Editing a minibinder against Plasmodium falciparum IscU

The target was IscU from Plasmodium falciparum, a scaffold protein on which iron-sulfur clusters are assembled. Its site combined hydrophobic side chains on a beta sheet with exposed backbone and a few charged groups.

Target sequence: MKSKILCNLFKGKSCICLYTNCLNENNVNKCYYNLVRNYSDHVKDHFNKPRNVGSFDKNEKNIGTSIVGKASCGDVIKLQLKIENDVIKDARFMAFGCGSAIASSSYATELIKGKTIDEALKIKNNDIASHLSLPPVKIHCSLLAEDAIKHAIKNYREKVLT

Starting binder, 72 residues: MYRVRFLMDGKEHNSMGKEEDIKEGLLDFLEYMRKQGYKMNVEDEKKAKDLAEFVEKLKEENGLEIEVEEVQ

This is the structural model for those sequences.
Amino acid sequence: MKSKILCNLFKGKSCICLYTNCLNENNVNKCYYNLVRNYSDHVKDHFNKPRNVGSFDKNEKNIGTSIVGKASCGDVIKLQLKIENDVIKDARFMAFGCGSAIASSSYATELIKGKTIDEALKIKNNDIASHLSLPPVKIHCSLLAEDAIKHAIKNYREKVLT
Amino acid sequence: MYRVRFLMDGKEHNSMGKEEDIKEGLLDFLEYMRKQGYKMNVEDEKKAKDLAEFVEKLKEENGLEIEVEEVQ
């Protein structure tokens, strides 16, 4: 059922455990709807229309790749950067996680395209979190996106040296 | 474009992408989770011809229920 999975978002366990008021109003779809409404407009935009989704062909040269995750929240981000002359010419991501993780990854790809490796390494989670208006409990999603950038650049540099 | 949603360990996971990107991304996600200690086997799923077969095999072999929606 389309809405059943999303009710459990309220708690990481189940909708029922956290919100007596949710039970009293007795609509799983309403619990899901209310959770989605709490995202900022920027998060909603990136969640519904993510930018740069996908991956590069495995045979492409000059690709830096990272897969980063956080076990406590279960979010996983794969980020790929196409780098030519120390400039990030293109980026692709796949994320499996909450809406804030998807939005952080999506926005991160927009921030880094056209930047040099050194410029991209200066991007901090706060640059992402502020734009997306992430609440405190979701700040880790912006940190994961920052880590994805750093690890993808590290992966690229390791390939170039060998 | 497809959107996928599923629960793992009580946590919601979302993703969006083209069919082949979703399939490959799910394989990467599941391999990451396997390395974190989750018990799963995706060898038969790697042989799936499309996303629909892939999702069905995940349900049958790993108990993972993935909702798939075509968007746009």

All structures and binding outcomes here were computed, and none was measured. At the start, the binder's first helix lay across target Ile67, Val76, Met94 and Phe96, while its second strand paired with the backbone of target Gly97. Each candidate was made from the best design so far.

The first candidate, R3I+E24L+F29V+M33V, was flagged for a large predicted affinity loss. Binder Arg3, in the first strand, had rested against target Phe47 and hydrogen-bonded to its backbone, which an isoleucine side chain cannot do. In the first helix, binder Phe29 had covered target Val76 and Phe96, while Glu24 and Met33 of the binder only grazed the site. No reliable complex emerged, so blaming the lost arginine and ring remained an inference.

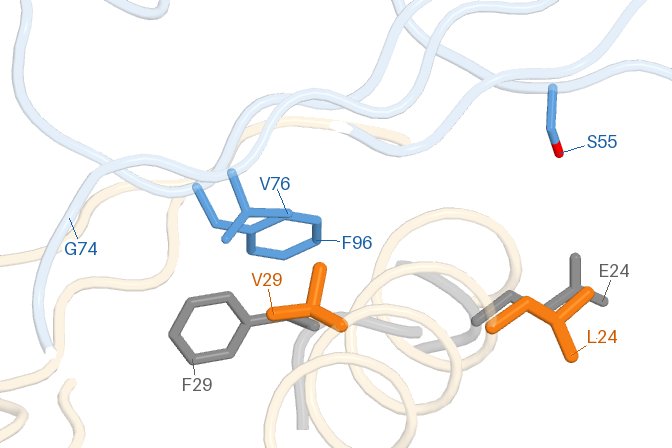
F29V and E24L near target Ser55, Val76 and Phe96, with old side chains gray, new ones orange and target residues blue. Here and below, any dashes link polar atoms that lie close in one sampled model; the text goes by what most predictions agree on, which may be fewer bonds.

D9E+H13Y+G25A+D28E in the binder was expected to lower affinity. In the second strand, tyrosine lost the hydrogen bond from binder His13 to the backbone of target Gly74. Binder Glu28 kept a salt bridge to target Lys78 but left target Ile67, and position 9 stayed clear. Binder Ala25 added packing on target Met94 and Phe96, apparently too little to compensate.

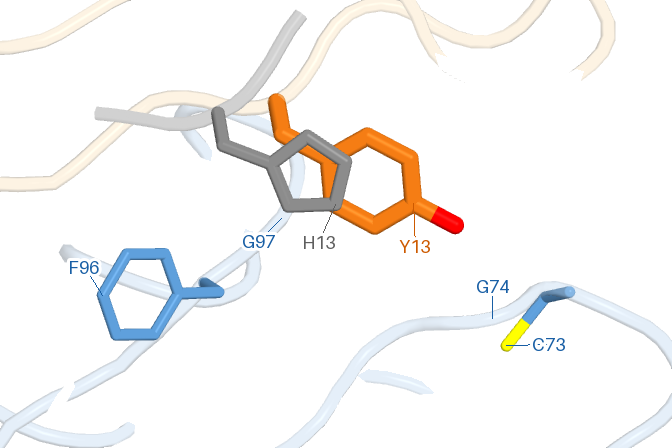
H13Y beside target Gly74, Phe96 and Gly97.

For G10H+H13N+D21Q+D28E, the model expected binding to fall sharply. It could not place this binder reliably. Binder Asp21, in the first helix, had fitted against target Gly54 and Met94 and hydrogen-bonded to target Ser55. The longer glutamine may have spoiled that fit, although the other edits could have contributed.

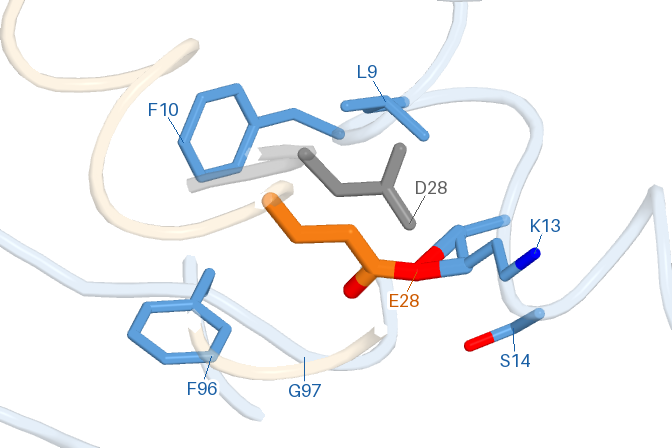
D28E, with the old binder overlaid on the new pose, near target Leu9, Phe10 and Phe96.

All told, the R3L+K11Y+Y32V variant was predicted to bind far more weakly. Binder Leu3 let go of target Phe47. In the first helix, binder Tyr32 had spanned target Ile67, Gly69 and Val76 and bonded to the glycine's backbone, whereas the small valine reached only Val76. Binder Tyr11 preserved the lysine's contacts, making the other two edits likelier causes.

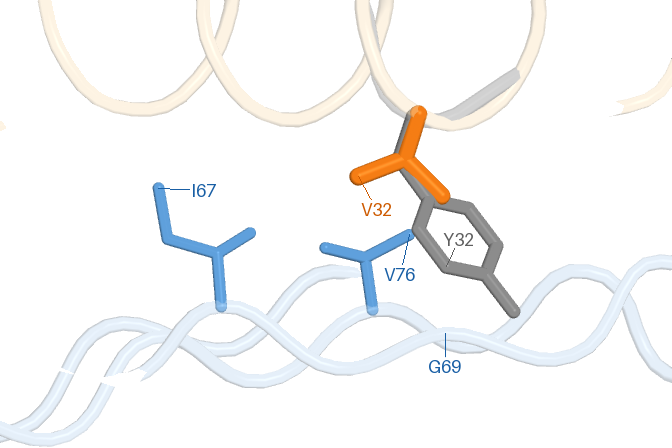
Y32V, with the old binder overlaid on the new pose, near target Ile67, Gly69 and Val76.

Scoring R5V+H13Q+L26F+Y32F suggested essentially unchanged binding. Binder Phe32 lacked the hydroxyl that had bonded to target Gly69, but its ring still covered that patch. Binder Gln13 bonded to the backbone of target Cys73 and Gly74, binder Phe26 stayed on target Phe96, and position 5 traded target Leu6 for Asn8. The replacements seemed to do much the same jobs.

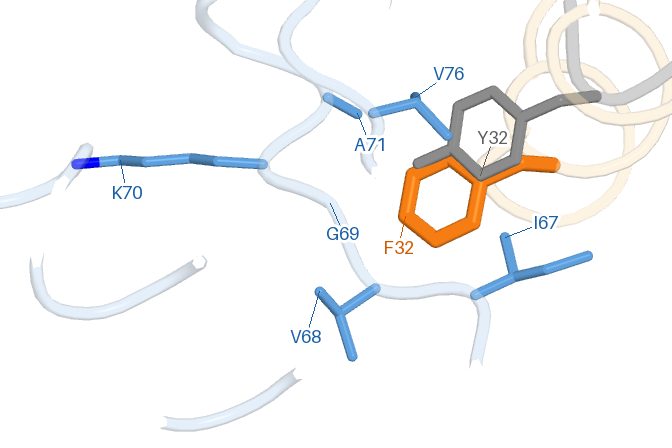
Y32F against target Val68, Gly69, Ala71 and Val76.

Relative to the best design so far, R5I+I22L+E69F strengthened the modelled association and was carried forward. In the first helix, binder Ile22 had only brushed target Met94 and Phe96, while leucine, branching farther from the backbone, settled against both. Binder Ile5 lost the arginine's contact with target Leu6, and binder Phe69 scarcely reached the target. Better hydrophobic packing was a plausible cause, though no edit was isolated.

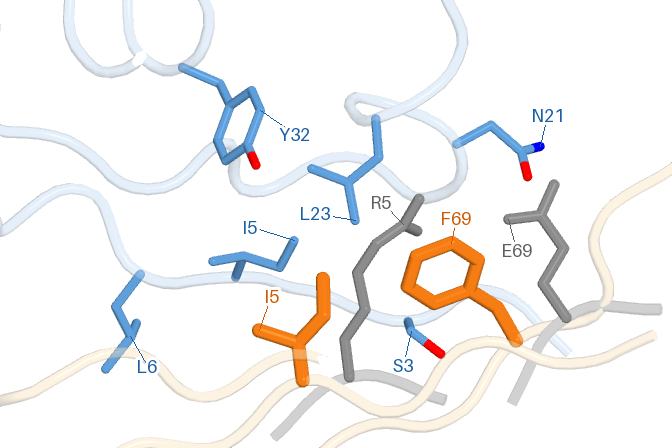
R5I and E69F near target Ser3, Leu6 and Asn21.

M8F+S15A was flagged for a slight predicted affinity gain, and both edits were kept. In the second strand, binder Ala15 gave up serine's hydrogen bond to the backbone of target Ala95 but remained against target Phe96, a setting that may suit a methyl group. Binder Phe8 made no lasting contact. The binder also shifted, bringing its Met1 onto target Val53 and its Met33 onto target Gly74.

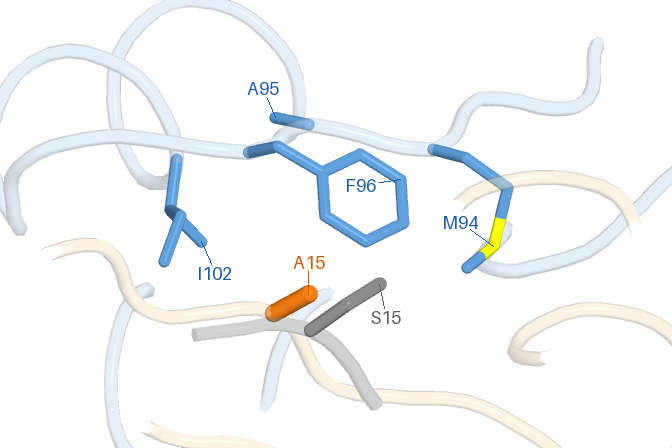
S15A beside target Ala95 and Phe96.

H13Q+F69E was expected to lower affinity for the target. Binder Gln13 bonded to the backbone of target Gly74 and Gly97 but lost histidine's packing there, while binder Glu69, in the third strand, reached target Lys2 and Ser3. Binder Leu22 also slipped off target Phe96. Glutamine had been tolerated earlier, so it could not simply be blamed.

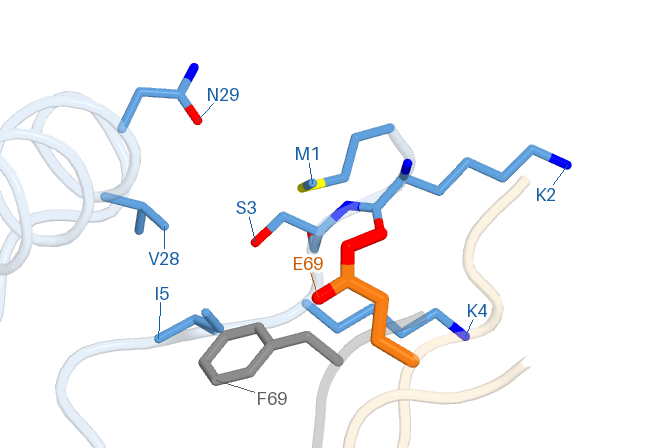
F69E near target Lys2 and Ser3.

For N41K+K57I, the model expected binding to fall slightly. Neither binder position, one in a loop and one in the third helix, held a contact with the target before or after. The binder moved, but its contacts did not explain the decline.

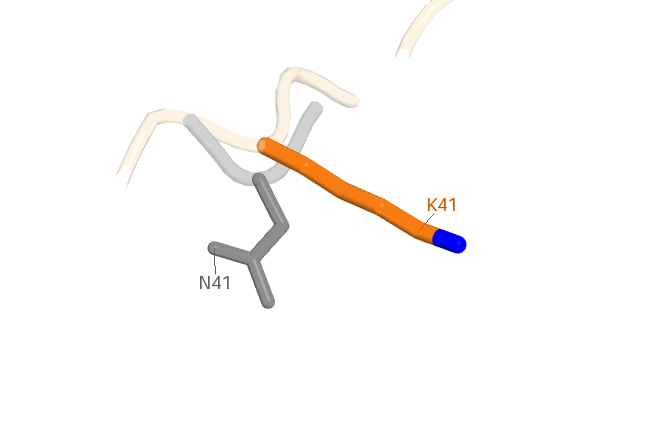
N41K, with the old binder overlaid on the new pose and no target residue close enough to draw.

Overall, the G17V+A52F variant was predicted to bind about as well as the best design so far. Binder Val17 met target Met94, and binder Phe52, in the third helix, reached target Lys4, Ile5, Asn8 and Tyr19. Meanwhile binder Leu22 left target Met94 and Phe96, so new packing may merely have replaced old.

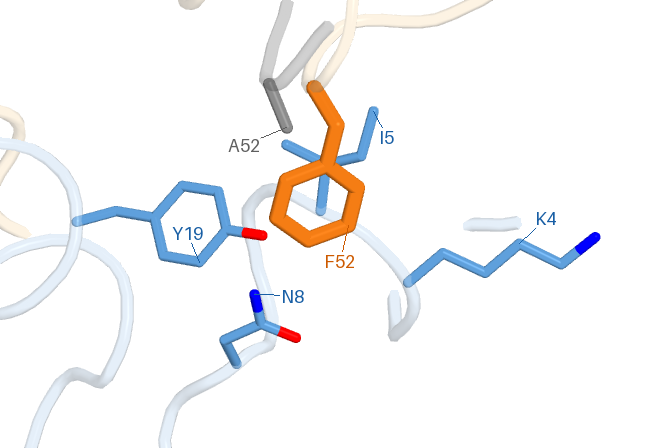
A52F, with the old binder overlaid on the new pose, near target Lys4, Ile5, Asn8 and Tyr19.

Scoring H13K+F29Y suggested little change in binding. The long, positive binder Lys13 formed a salt bridge with target Asp75 and bonded to the backbone of target Cys73. Binder Tyr29 kept its ring on target Val76 and Phe96 and added a hydrogen bond to the backbone of target Gly74. Losses nearby, including binder Lys11 against target Cys73, may have offset these additions.

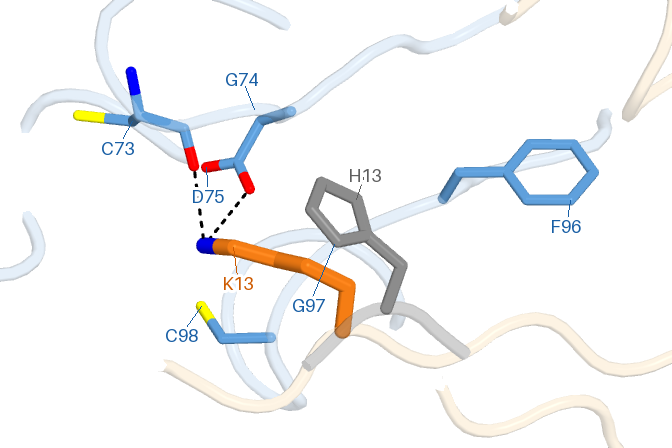
H13K beside target Cys73, Asp75 and Gly97.

Compared with the best design so far, I5L+E19M did not appreciably alter the modelled association. Binder Leu5, in the first strand, found target Leu6 and Tyr19, while binder Met19 stayed out of the interface. Extra packing near the target's N-terminus again brought no net benefit, and binder Leu22 again lost target Phe96.

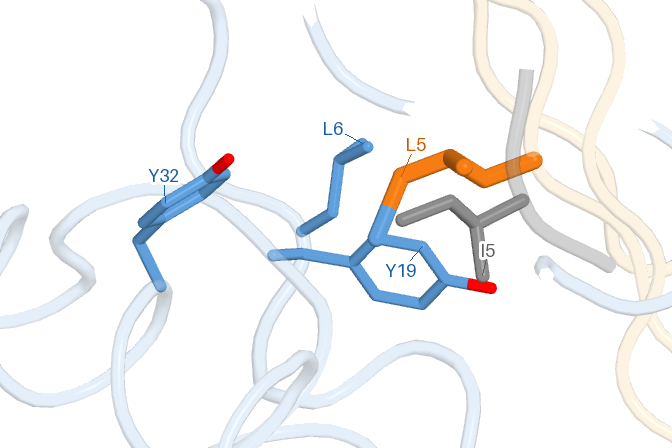
I5L near target Leu6, Tyr19 and Tyr32.

R3Y+D21L drew a flag for a large predicted affinity loss. It removed the binder side chains that hydrogen-bonded to target Phe47 and Ser55, and no dependable pose remained. Together with earlier losses, this suggested that at least one of these polar contacts anchored the binder.

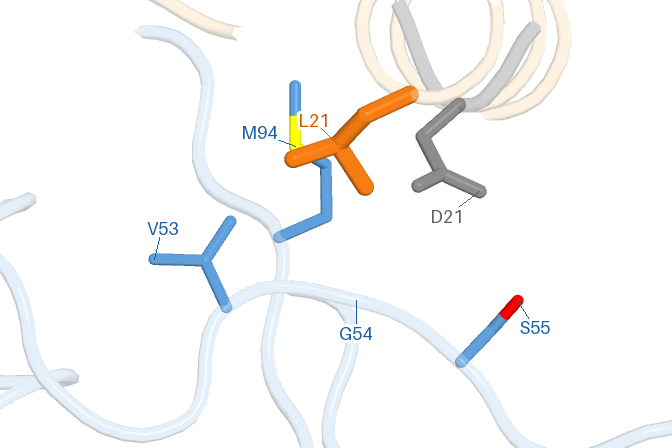
D21L near target Gly54, Ser55 and Met94.

D21W+D28E+F29Y+F69L was expected to reduce affinity. Binder Trp21 spread over target Val53, Gly54 and Met94 but made no hydrogen bond to target Ser55, hinting that bulk could not replace aspartate's polar fit. Binder Glu28 lost target Ile67, binder Tyr29 bonded to target Gly74 while binder His13 ceased to, and binder Leu69 stayed clear.

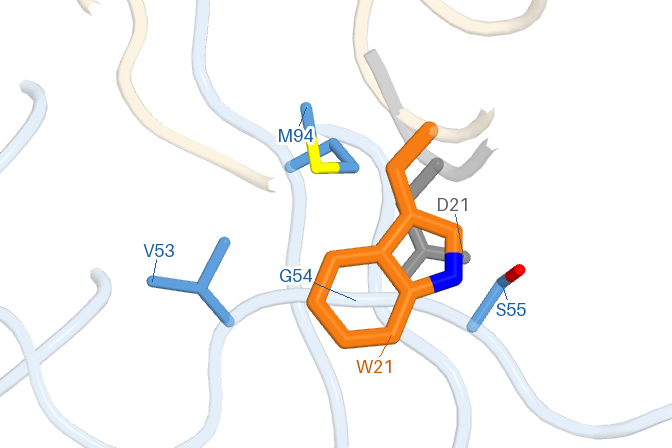
D21W against target Val53, Gly54, Ser55 and Met94.

For N14I+L26F, the model expected binding to hold. Binder Ile14 kept target Phe47, added target Ile102 and preserved the strand pairing with target Gly97, a bond between backbones that needs no particular side chain. Binder Phe26 met target Phe96 just as leucine had.

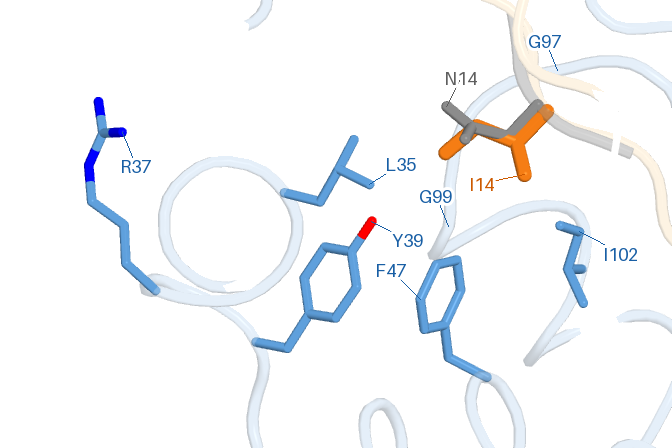
N14I among target Phe47, Gly97 and Ile102.

All told, the L26F+F29Y+Y32F variant showed about the same predicted binding. These first-helix residues still covered target Val76 and Phe96, although binder Phe32 could not hydrogen-bond to target Gly69. Hydrophobic coverage appeared to matter more here than the placement of hydroxyls.

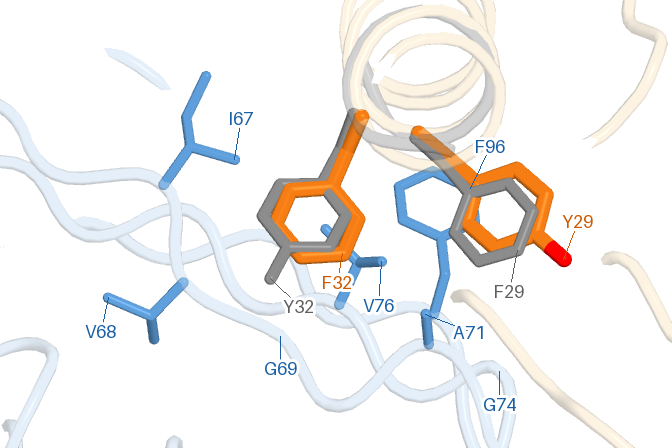
Y32F and F29Y against target Gly69, Val76 and Phe96.

Scoring D28E+Y32F+Q36N pointed to roughly unchanged binding. This time binder Glu28 retained both target Ile67 and the salt bridge to target Lys78, while binder Phe32 and Asn36 both touched target Ala71. The longer acid could therefore be accommodated, despite its presence in earlier losing candidates.

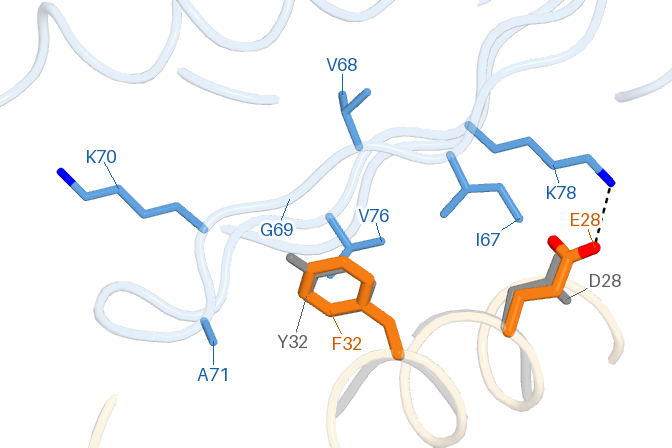
Y32F and D28E near target Ile67, Ala71, Val76 and Lys78.

Relative to the best design so far, H13K+M16I+F29Y+F54L strengthened the predicted association and was carried forward. Binder Lys13 again paired with target Asp75, and binder Tyr29 bonded to target Gly74. Binder Ile16 replaced methionine against target Pro50, binder Leu54 lay outside the interface, and a shift brought binder Phe8 onto target Ser72, Cys73 and Gly74. Because H13K+F29Y alone had been neutral, the gain seemed to require M16I, F54L or both, perhaps by adjusting how the binder sat.

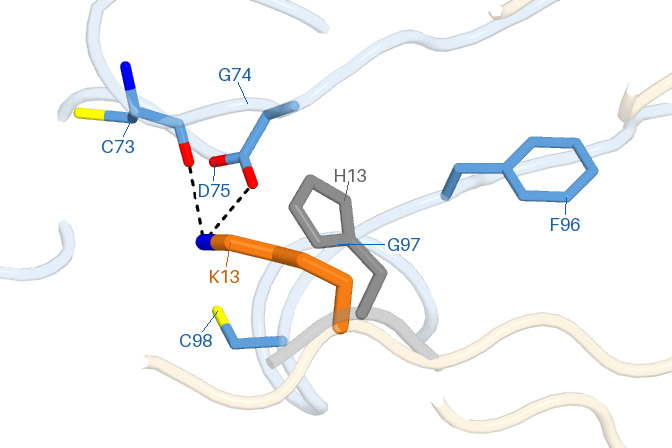
H13K among target Cys73, Gly74, Asp75 and Gly97.

E12M+N14Y was flagged as making little difference to predicted affinity. In the second strand, binder Met12 reached target Phe10 and Leu18, and binder Tyr14 added target Cys98 while keeping target Phe47 and the backbone pairing. Binder Arg3 lost its packing on that same phenylalanine, possibly cancelling any benefit.

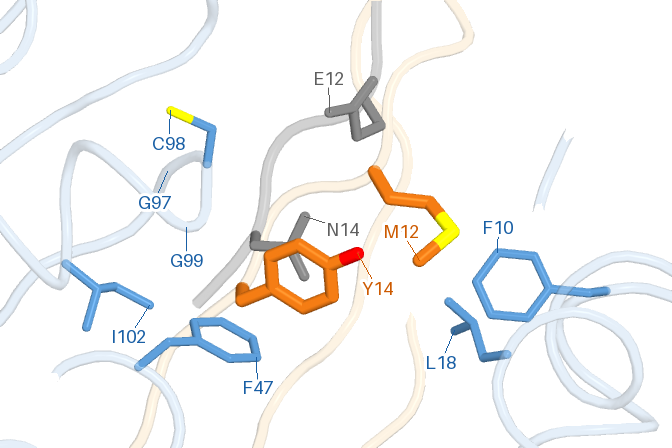
N14Y and E12M near target Phe10, Leu18, Phe47 and Cys98.

The best design overall carried R5I+M8F+H13K+S15A+M16I+I22L+F29Y+F54L+E69F. It was predicted to bind far better than the starting binder, with a confidently modelled interface.

Final sequence: MYRVIFLFDGKEKNAIGKEEDLKEGLLDYLEYMRKQGYKMNVEDEKKAKDLAELVEKLKEENGLEIEVFEVQ

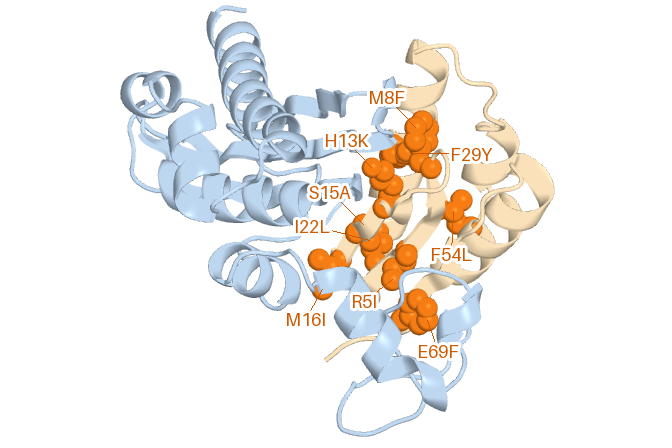
The final complex, with the target pale blue, the binder pale orange and side chains changed from the start as orange spheres.

The predictions favored a binder that covered target Val76, Met94 and Phe96 with hydrophobic side chains, supplied here by binder Phe6, Ala15, Leu22, Leu26, Tyr29 and Tyr32. Either phenylalanine or tyrosine served at binder positions 29 and 32. Around that core, they favored polar contacts from binder Arg3 to the backbone of target Phe47, binder Asp21 to target Ser55, and an acid at binder position 28 to target Lys78. Binder position 13 suited a donor able to reach the target backbone, with lysine also reaching target Asp75, while position 14 accepted varied side chains as its backbone stayed paired with target Gly97.

The predictions argued against replacing binder Arg3 or Asp21 and against shrinking either helix ring to valine, although those edits always came with others. Added packing near the target's N-terminus brought no dependable predicted gain.